The binder covers a largely helical surface of the flagellar biosynthesis protein FlgN from Natroniella, where leucines and tyrosines lie among charged and polar side chains. It is an 86-residue minibinder that meets this surface mainly through its first two helices. Every structure and binding effect described here is computed, not measured.

Target sequence: MLKSEEEKIEQLKKQVDLYQELVELVEEEQELLKQGQQTVELKDEQREIRDEIAGIDLKFNLSQGDKLKLMAQSDDEKLKQLKPTLQKLYDLEKENQELVTSD

Starting binder: SRERLLAFRRRMFILKAKLAVEDIEDEPVFRKVDKLSRKLAKVEAALDRGEIDLDELERRVERMEREVDAIEEQVERVKRERERRQ

Computed backbone of the complex, before any changes:
């Protein structure tokens, strides 16, 4: 394993933690939307996490292809969580969009 | 405006998530997404340094939105091609 690839793996694992934090915030947003409550502060927190994820992408040159390749290569338990976490995030965002438009 | 920029940043984030979730493994799509992400970072840096005003920001975001539209169309073509091969 190349040293730069090892660093990308470590940074991708850090991103998994950030994606998981984001899922929690989006779940909290969903509860507020169901109650008809404002979500501005939660949206700001989510934005900060998305910015941190994007910053890691740029700093360590984590391309979309790199992420898919590293996910497929690794037996790491944290990296195995990435795709299910992204799936949940994507599903939550779609559900929340429906709550905003149908309410 | 800044609201449009923030909405675009979120749209880019969701697009990247979609690519991973739907197993889009198309190198031209990856290159376009990565290039656009770097373009966005350059626009944000220029805004932070005061090198562009809000009118120029608006024009740049509009162009990037059209690039995302094209990427999403290409993603749908890749998905249809994959389904047809089933």
């Amino acid at each position: 394993m190349l040293k730069s690839e090892e660093e990308k793996i470590e940074q991708l694992k850090k991103q998994v933690d950030l994606y998981q934090e984001l899922v929690e915030l989006v779940e909290e947003e969903q509860e507020l939307l169901k109650q008809g409550q404002q979500t501005v502060e939660l949206k700001d927190e989510q934005r900060e996490i998305r910015d941190e994820i994007a910053g890691i992408d740029l700093k360590f040159n984590l391309s979309q292809g790199d992420k898919l390749k590293l996910m497929a290569q690794s037996d790491d338990e944290k990296l195995k969580q990435l795709k299910p976490t992204l799936q949940k995030l994507y599903d939550l965002e779609k559900e929340n969009q429906e709550l905003v438009t149908s309410d | 405006s800044r609201e449009r920029l923030l909405a675009f940043r979120r749209r880019m984030f969701i697009l990247k998530a979609k690519l991973a979730v739907e197993d889009i493994e198309d190198e031209p799509v990856f290159r376009k997404v990565d290039k656009l992400s770097r373009k966005l970072a350059k626009v944000e840096a220029a805004l932070d340094r005061g090198e562009i005003d809000l009118d120029e920001l608006e024009r740049r975001v509009e162009r990037m939105e059209r690039e995302v539209d094209a990427i999403e169309e290409q993603v749908e073509r890749v998905k249809r091609e994959r389904e047809r091969r089933q």

Each step mutates the running best, initially the starting binder.

Problem: Binder F30, in helix 2, rests against target Q64, G65 and L68. Is F30Q a gain-of-affinity mutation?

Solution: No, predicted affinity is essentially unchanged, and F30 stays. Glutamine keeps only the L68 contact, and binder L19 slips off target Q64. The aromatic ring appears dispensable.

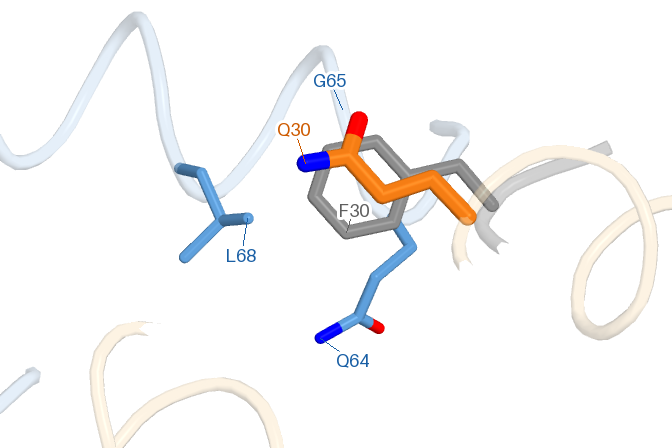
F30Q beside target Q64, G65 and L68, with the old side chain gray, the new one orange and target residues blue. In every panel, a dashed line is a polar contact in that particular model; a bond that most other predictions lack is treated as absent in the text.

Problem: Binder A17, in helix 1, grazes target L86. Hypothetically, would A17S make binding worse or better?

Solution: Far worse, by prediction, so A17 stays. Serine grazes L86 too, so the contacts do not explain the drop. A hydroxyl may be costly in nonpolar surroundings, and serine favors helices less than alanine does.

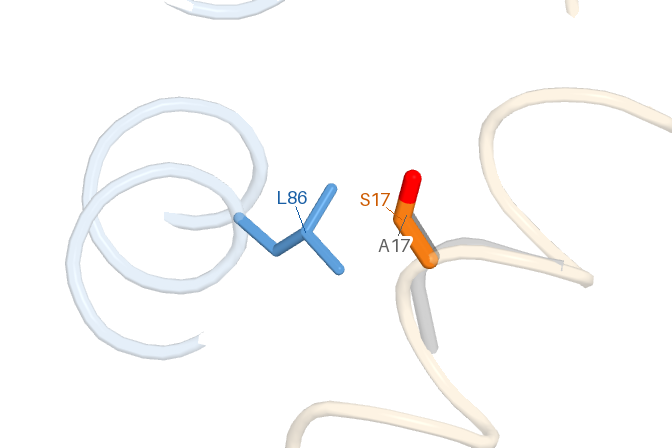
A17S next to target L86.

Problem: Binder F13, in helix 1, nestles among target Y19, L22, R50, I53 and L89. How does F13V rate as a modification to binding?

Solution: Harmful, the prediction says, and it is dropped. Valine reaches only R50, although binder K16 and A17 settle against target Q64 and L86, respectively. It is probably too short to fill this mostly hydrophobic pocket.

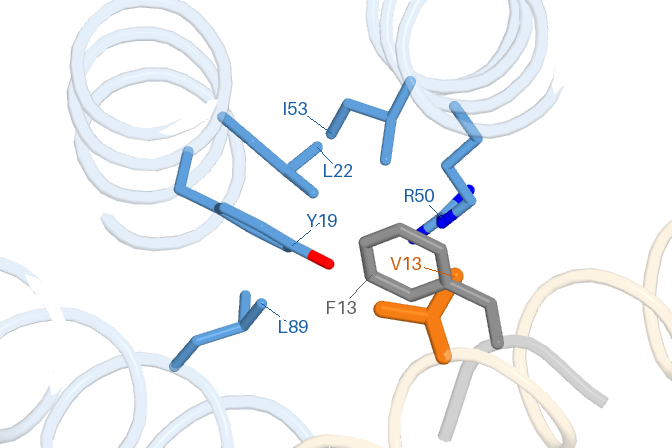
F13V among target Y19, L22, R50, I53 and L89.

Problem: Binder F30 still lies against target Q64, G65 and L68. Does F30V raise affinity?

Solution: Yes, predicted affinity improves, making this the running best. Valine keeps Q64 and L68. Binder K16 and D34 now pack against target Q64, and binder A20 against target M71, while K16 loses its salt bridge to target D57 and binder L19 loosens from Q64. A compact nonpolar residue may let its neighbors seat better.

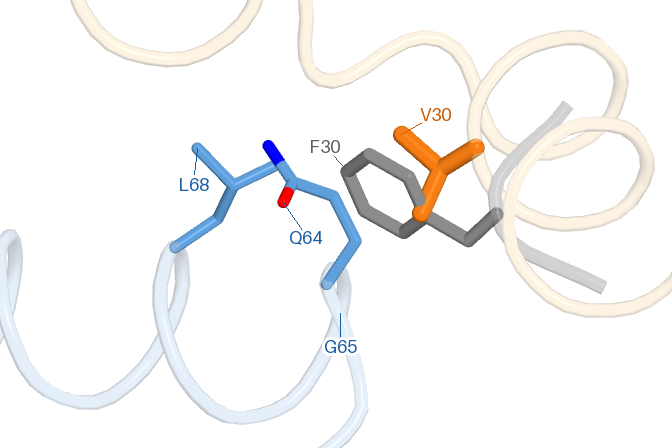
F30V with target Q64, G65 and L68.

Problem: Binder L19, in helix 1, now only brushes target Q64. Would L19G weaken binding or strengthen it?

Solution: It weakens modelled binding, so L19 stays. Glycine skims target Q64 and L68, and binder V30 loses its hold on L68. Glycine's flexibility may destabilize the helix, which can matter even where direct contact is slight.

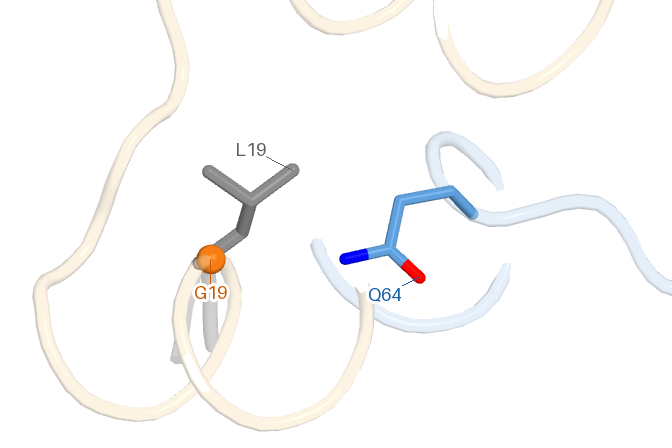
L19G near target Q64.

Problem: Binder A20 in helix 1 touches target M71, loop residue E25 has no lasting target contact, and binder V30 meets target Q64 and L68. How do A20P, E25Q and V30S rate together?

Solution: Very harmful to predicted binding, and all are discarded. The variant cannot be placed reliably on the target, so its contacts are unknown. Proline disrupting helix 1 is a plausible cause, but its effect is not isolated.

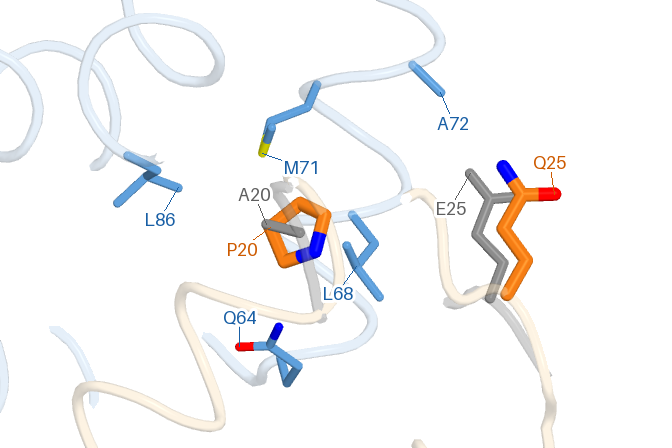
A20P and E25Q, laid onto the earlier design's pose, with target Q64, L68, M71, A72 and L86.

Problem: Binder R9, in helix 1, forms a salt bridge with target D51. Is R9L a gain-of-affinity mutation?

Solution: No, computed affinity is about the same, and R9 stays. Leucine finds no stable partner on the target. The bridge seems to add little, perhaps because water competes for both charges.

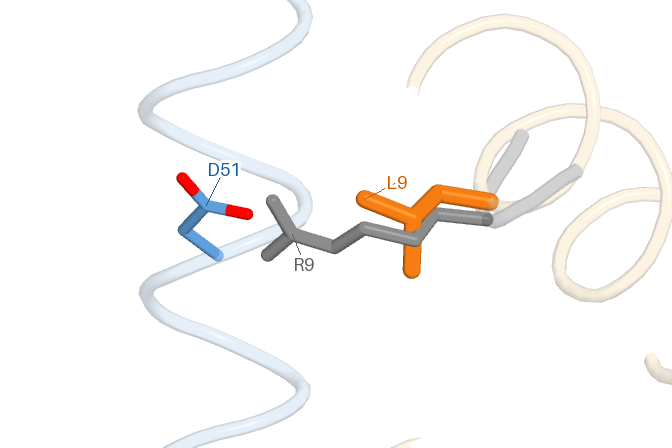
R9L opposite target D51.

Problem: Binder loop residue I24 grazes target L68. In helix 2, D34 lies against target S63 and Q64 and hydrogen-bonds to the backbone of Q64 and G65, while binder A41 touches target L58. Would I24T, D34E and A41G make binding worse or better?

Solution: Worse, as modelled, and none is kept. T24 still grazes L68, E34 retains only the Q64 packing and G65 bond, and G41 leaves L58. Glutamate may be too long for this backbone site, and glycine may loosen the helix, but the effects cannot be separated.

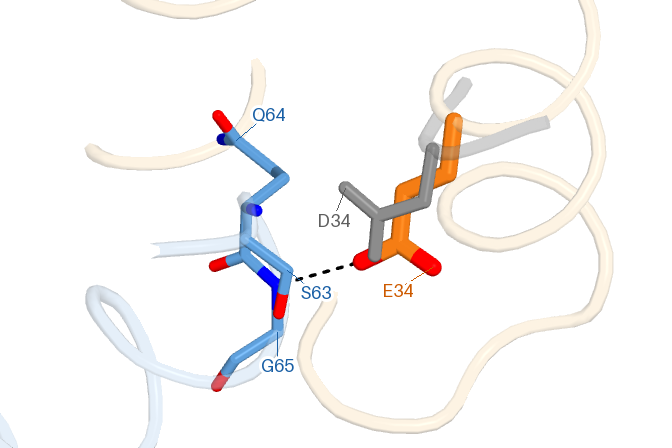
D34E beside target S63, Q64 and G65.

Problem: Binder K16, in helix 1, leans on target Q64 and makes a backbone hydrogen bond with it, while binder E44, in helix 2, has no steady partner. How do K16F and E44K rate?

Solution: Beneficial, by prediction, and both join the running best. F16 contacts target Y19, Q64, K67, L68 and L86, whereas K44 stays unengaged. Binder R10 gains bonds to target E29 and Q46, and binder A17 takes over from V21 on target L86, though binder F13 loses target L22 and L89. The ring filling a largely nonpolar site is the likely explanation, but a charge effect from K44 remains possible.

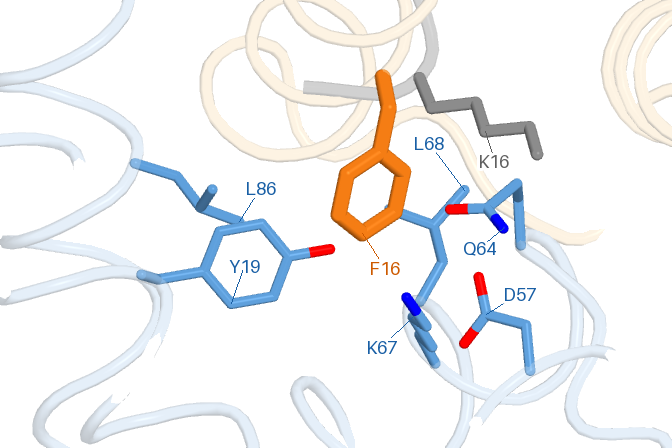
K16F among target Y19, D57, Q64, K67, L68 and L86.

Problem: Binder F13 touches target Y19, R50 and I53, and binder F16 touches target Y19, Q64, K67, L68 and L86. Do F13L and F16K raise affinity?

Solution: No, they reduce predicted affinity, so both phenylalanines stay. L13 trades I53 for target L22. K16 regains its bonds to target D57 and Q64 but packs only against Q64, and binder R10 loses target E29 and Q46. Polar contacts seem a poor exchange for aromatic packing, although either mutation could be responsible.

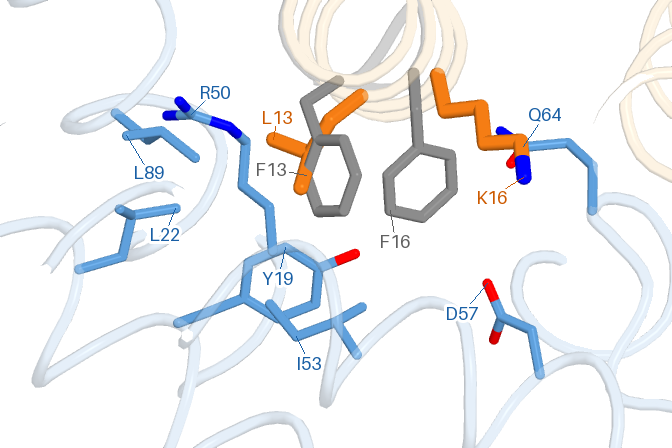
F13L and F16K with target Y19, L22, R50, I53, D57 and Q64.

Problem: Binder R10, in helix 1, forms salt bridges with target E29 and E93, hydrogen-bonds to Q46 and lies against the similarly charged R50. Binder F16 occupies its site around target L68 and L86, and binder K18 rests on target Y90. Would R10M, F16I and K18R make binding worse or better?

Solution: Far worse in the prediction, and all are dropped. M10 keeps only R50, I16 keeps only Q64, and R18 still meets Y90. Binder F13 also loses target I53. Giving up polar bonds and ring packing together probably accounts for the fall.

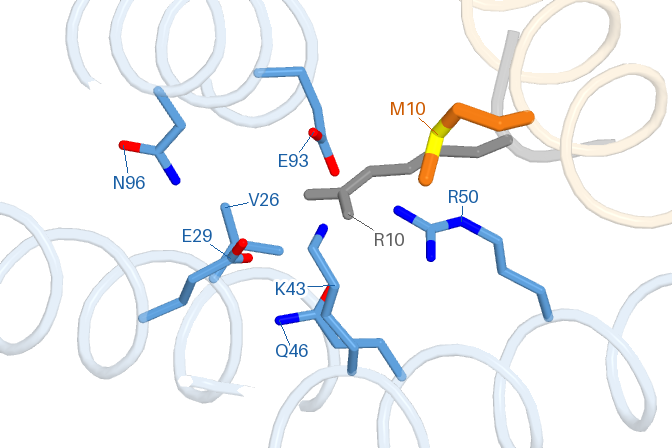
R10M with target E29, Q46, R50, E93 and their neighbors.

Problem: In binder helix 1, L6 touches target R47, A17 touches target L86 and Y90, and A20 touches target L86. How do L6I, A17V and A20L rate?

Solution: Very harmful to computed binding, so none carries forward. I6 disengages, V17 keeps only Y90, and L20 spreads across target L68, M71, K83 and L86. Binder R10 loses target E29 and Q46. Extra bulk at 17 or 20 may shift the helix, outweighing the added contacts.

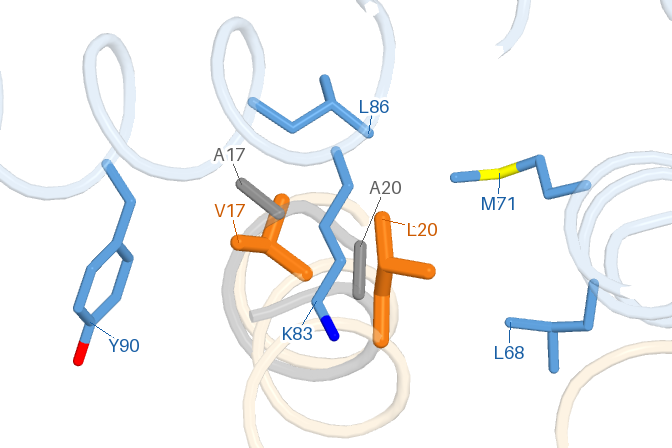
A20L and A17V facing target L68, M71, K83, L86 and Y90.

Problem: Binder L6 rests on target R47, binder R9 pairs with target D51, and binder S37, in helix 2, brushes target Q64. Do L6A, R9Q and S37F bring a gain in affinity?

Solution: Yes, predicted affinity improves, and all three enter the running best. A6 only skims target R47 and R50, Q9 hydrogen-bonds to R50 and D51, and F37 lies against Q64. Binder K44 now bridges to D51, while binder F16, A17 and A20 each shed some packing. Less positive charge near R50 and better cover of Q64 may both help, but neither is tested alone.

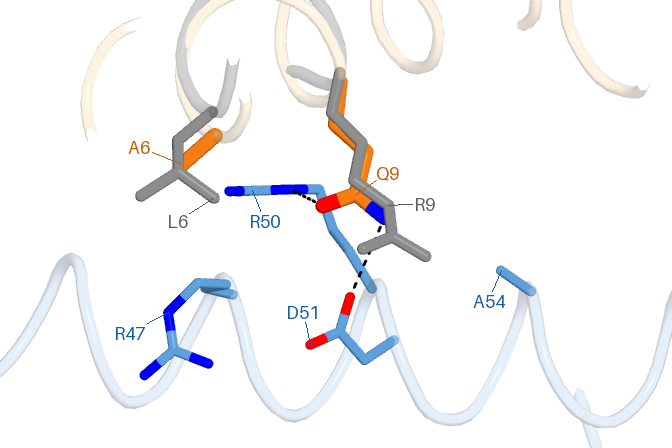
R9Q and L6A beside target R47, R50, D51 and A54.

Problem: Binder A6 skims target R47 and R50, and binder K44 pairs with target D51. Would A6V and K44L make binding worse or better?

Solution: Neither, as modelled, so the running best stands. V6 packs against R47, L44 makes no lasting contact, and binder A41 leaves target L58. Either gains and losses cancel, or these contacts matter little.

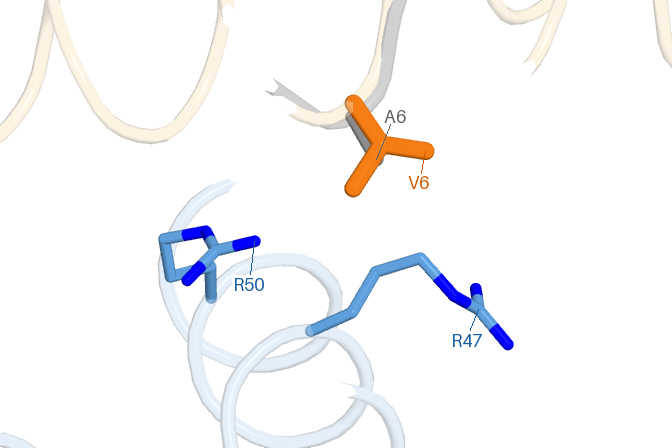
A6V near target R47 and R50.

Problem: Binder R10 still bonds to target E29, Q46 and E93 and lies against R50. How does R10W rate?

Solution: Neutral, by prediction, and R10 stays. Tryptophan contacts target L22, V26, R50, L89 and E93, hydrogen-bonding to E93, and binder I14 picks up L89. Broad nonpolar packing apparently makes up for the lost salt bridges.

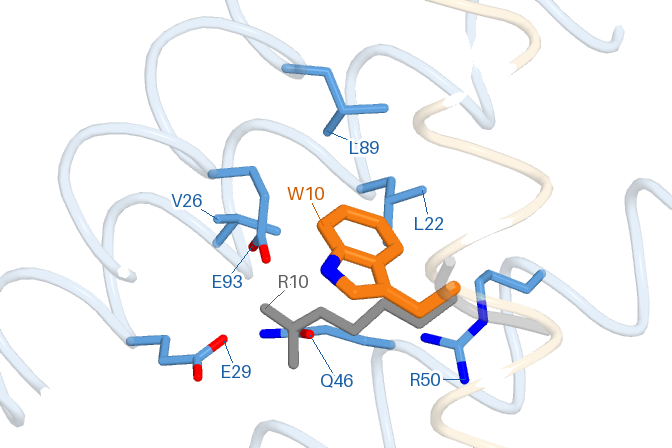
R10W among target L22, V26, E29, Q46, R50, L89 and E93.

Problem: Binder R10 has those same polar partners, and binder F16 touches target Q64, K67, L68 and L86. Are R10Y and F16W a gain-of-affinity pair?

Solution: No, they sharply reduce predicted affinity and are dropped. Y10 keeps R50 and a hydrogen bond to E93. W16 swaps L68 for target Y19 and bonds to the Q64 backbone. Binder Q9 loses R50, and binder F13 shifts from target I53 to L22 and L89. Tyrosine may offer neither arginine's charge nor tryptophan's reach, and W16 may be oversized, but their shares are unknown.

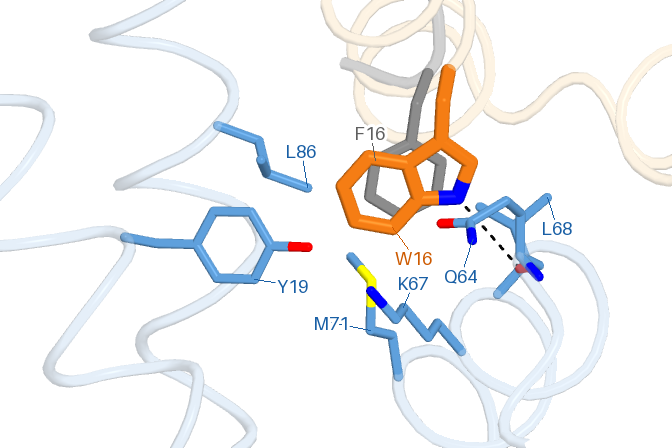
F16W with target Y19, Q64, K67, L68, M71 and L86.

The best design overall comes from step 13. It carries L6A, R9Q, K16F, F30V, S37F and E44K, has a confidently modelled interface, and is predicted to bind far better than the start.

Final binder: SRERLAAFQRRMFILFAKLAVEDIEDEPVVRKVDKLFRKLAKVKAALDRGEIDLDELERRVERMEREVDAIEEQVERVKRERERRQ

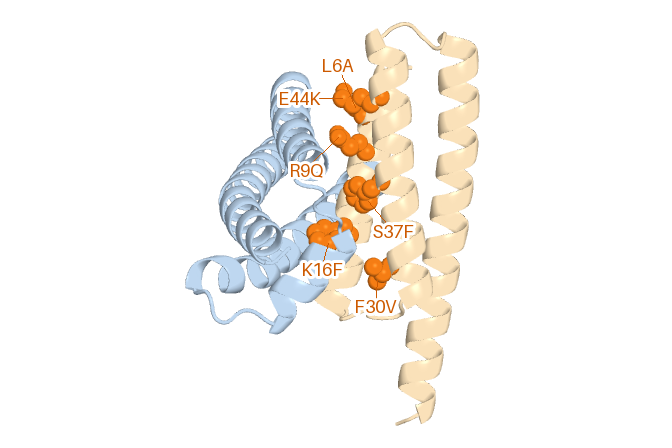
The final complex, with the target pale blue, the binder pale orange and side chains that differ from the start as orange spheres.

The predictions favor a binder whose helix 1 presents F13 to target Y19, R50 and I53, and F16 to target Q64, K67, L68 and L86, with small alanines at 17 and 20. Binder position 10 accepts either arginine, for target E29 and E93, or tryptophan, for the neighboring nonpolar surface. On helix 2 they favor a compact V30 against target L68, with D34 and F37 around target Q64. The support for F16, A20, D34 and F37 comes only from combined mutations, and salt bridges to target D51 appear optional.

The predictions disfavor shrinking F13, placing serine at 17, and putting glycine or proline in the interface helices. Less certainly, they also argue against replacing F16 or adding bulk at 17 and 20.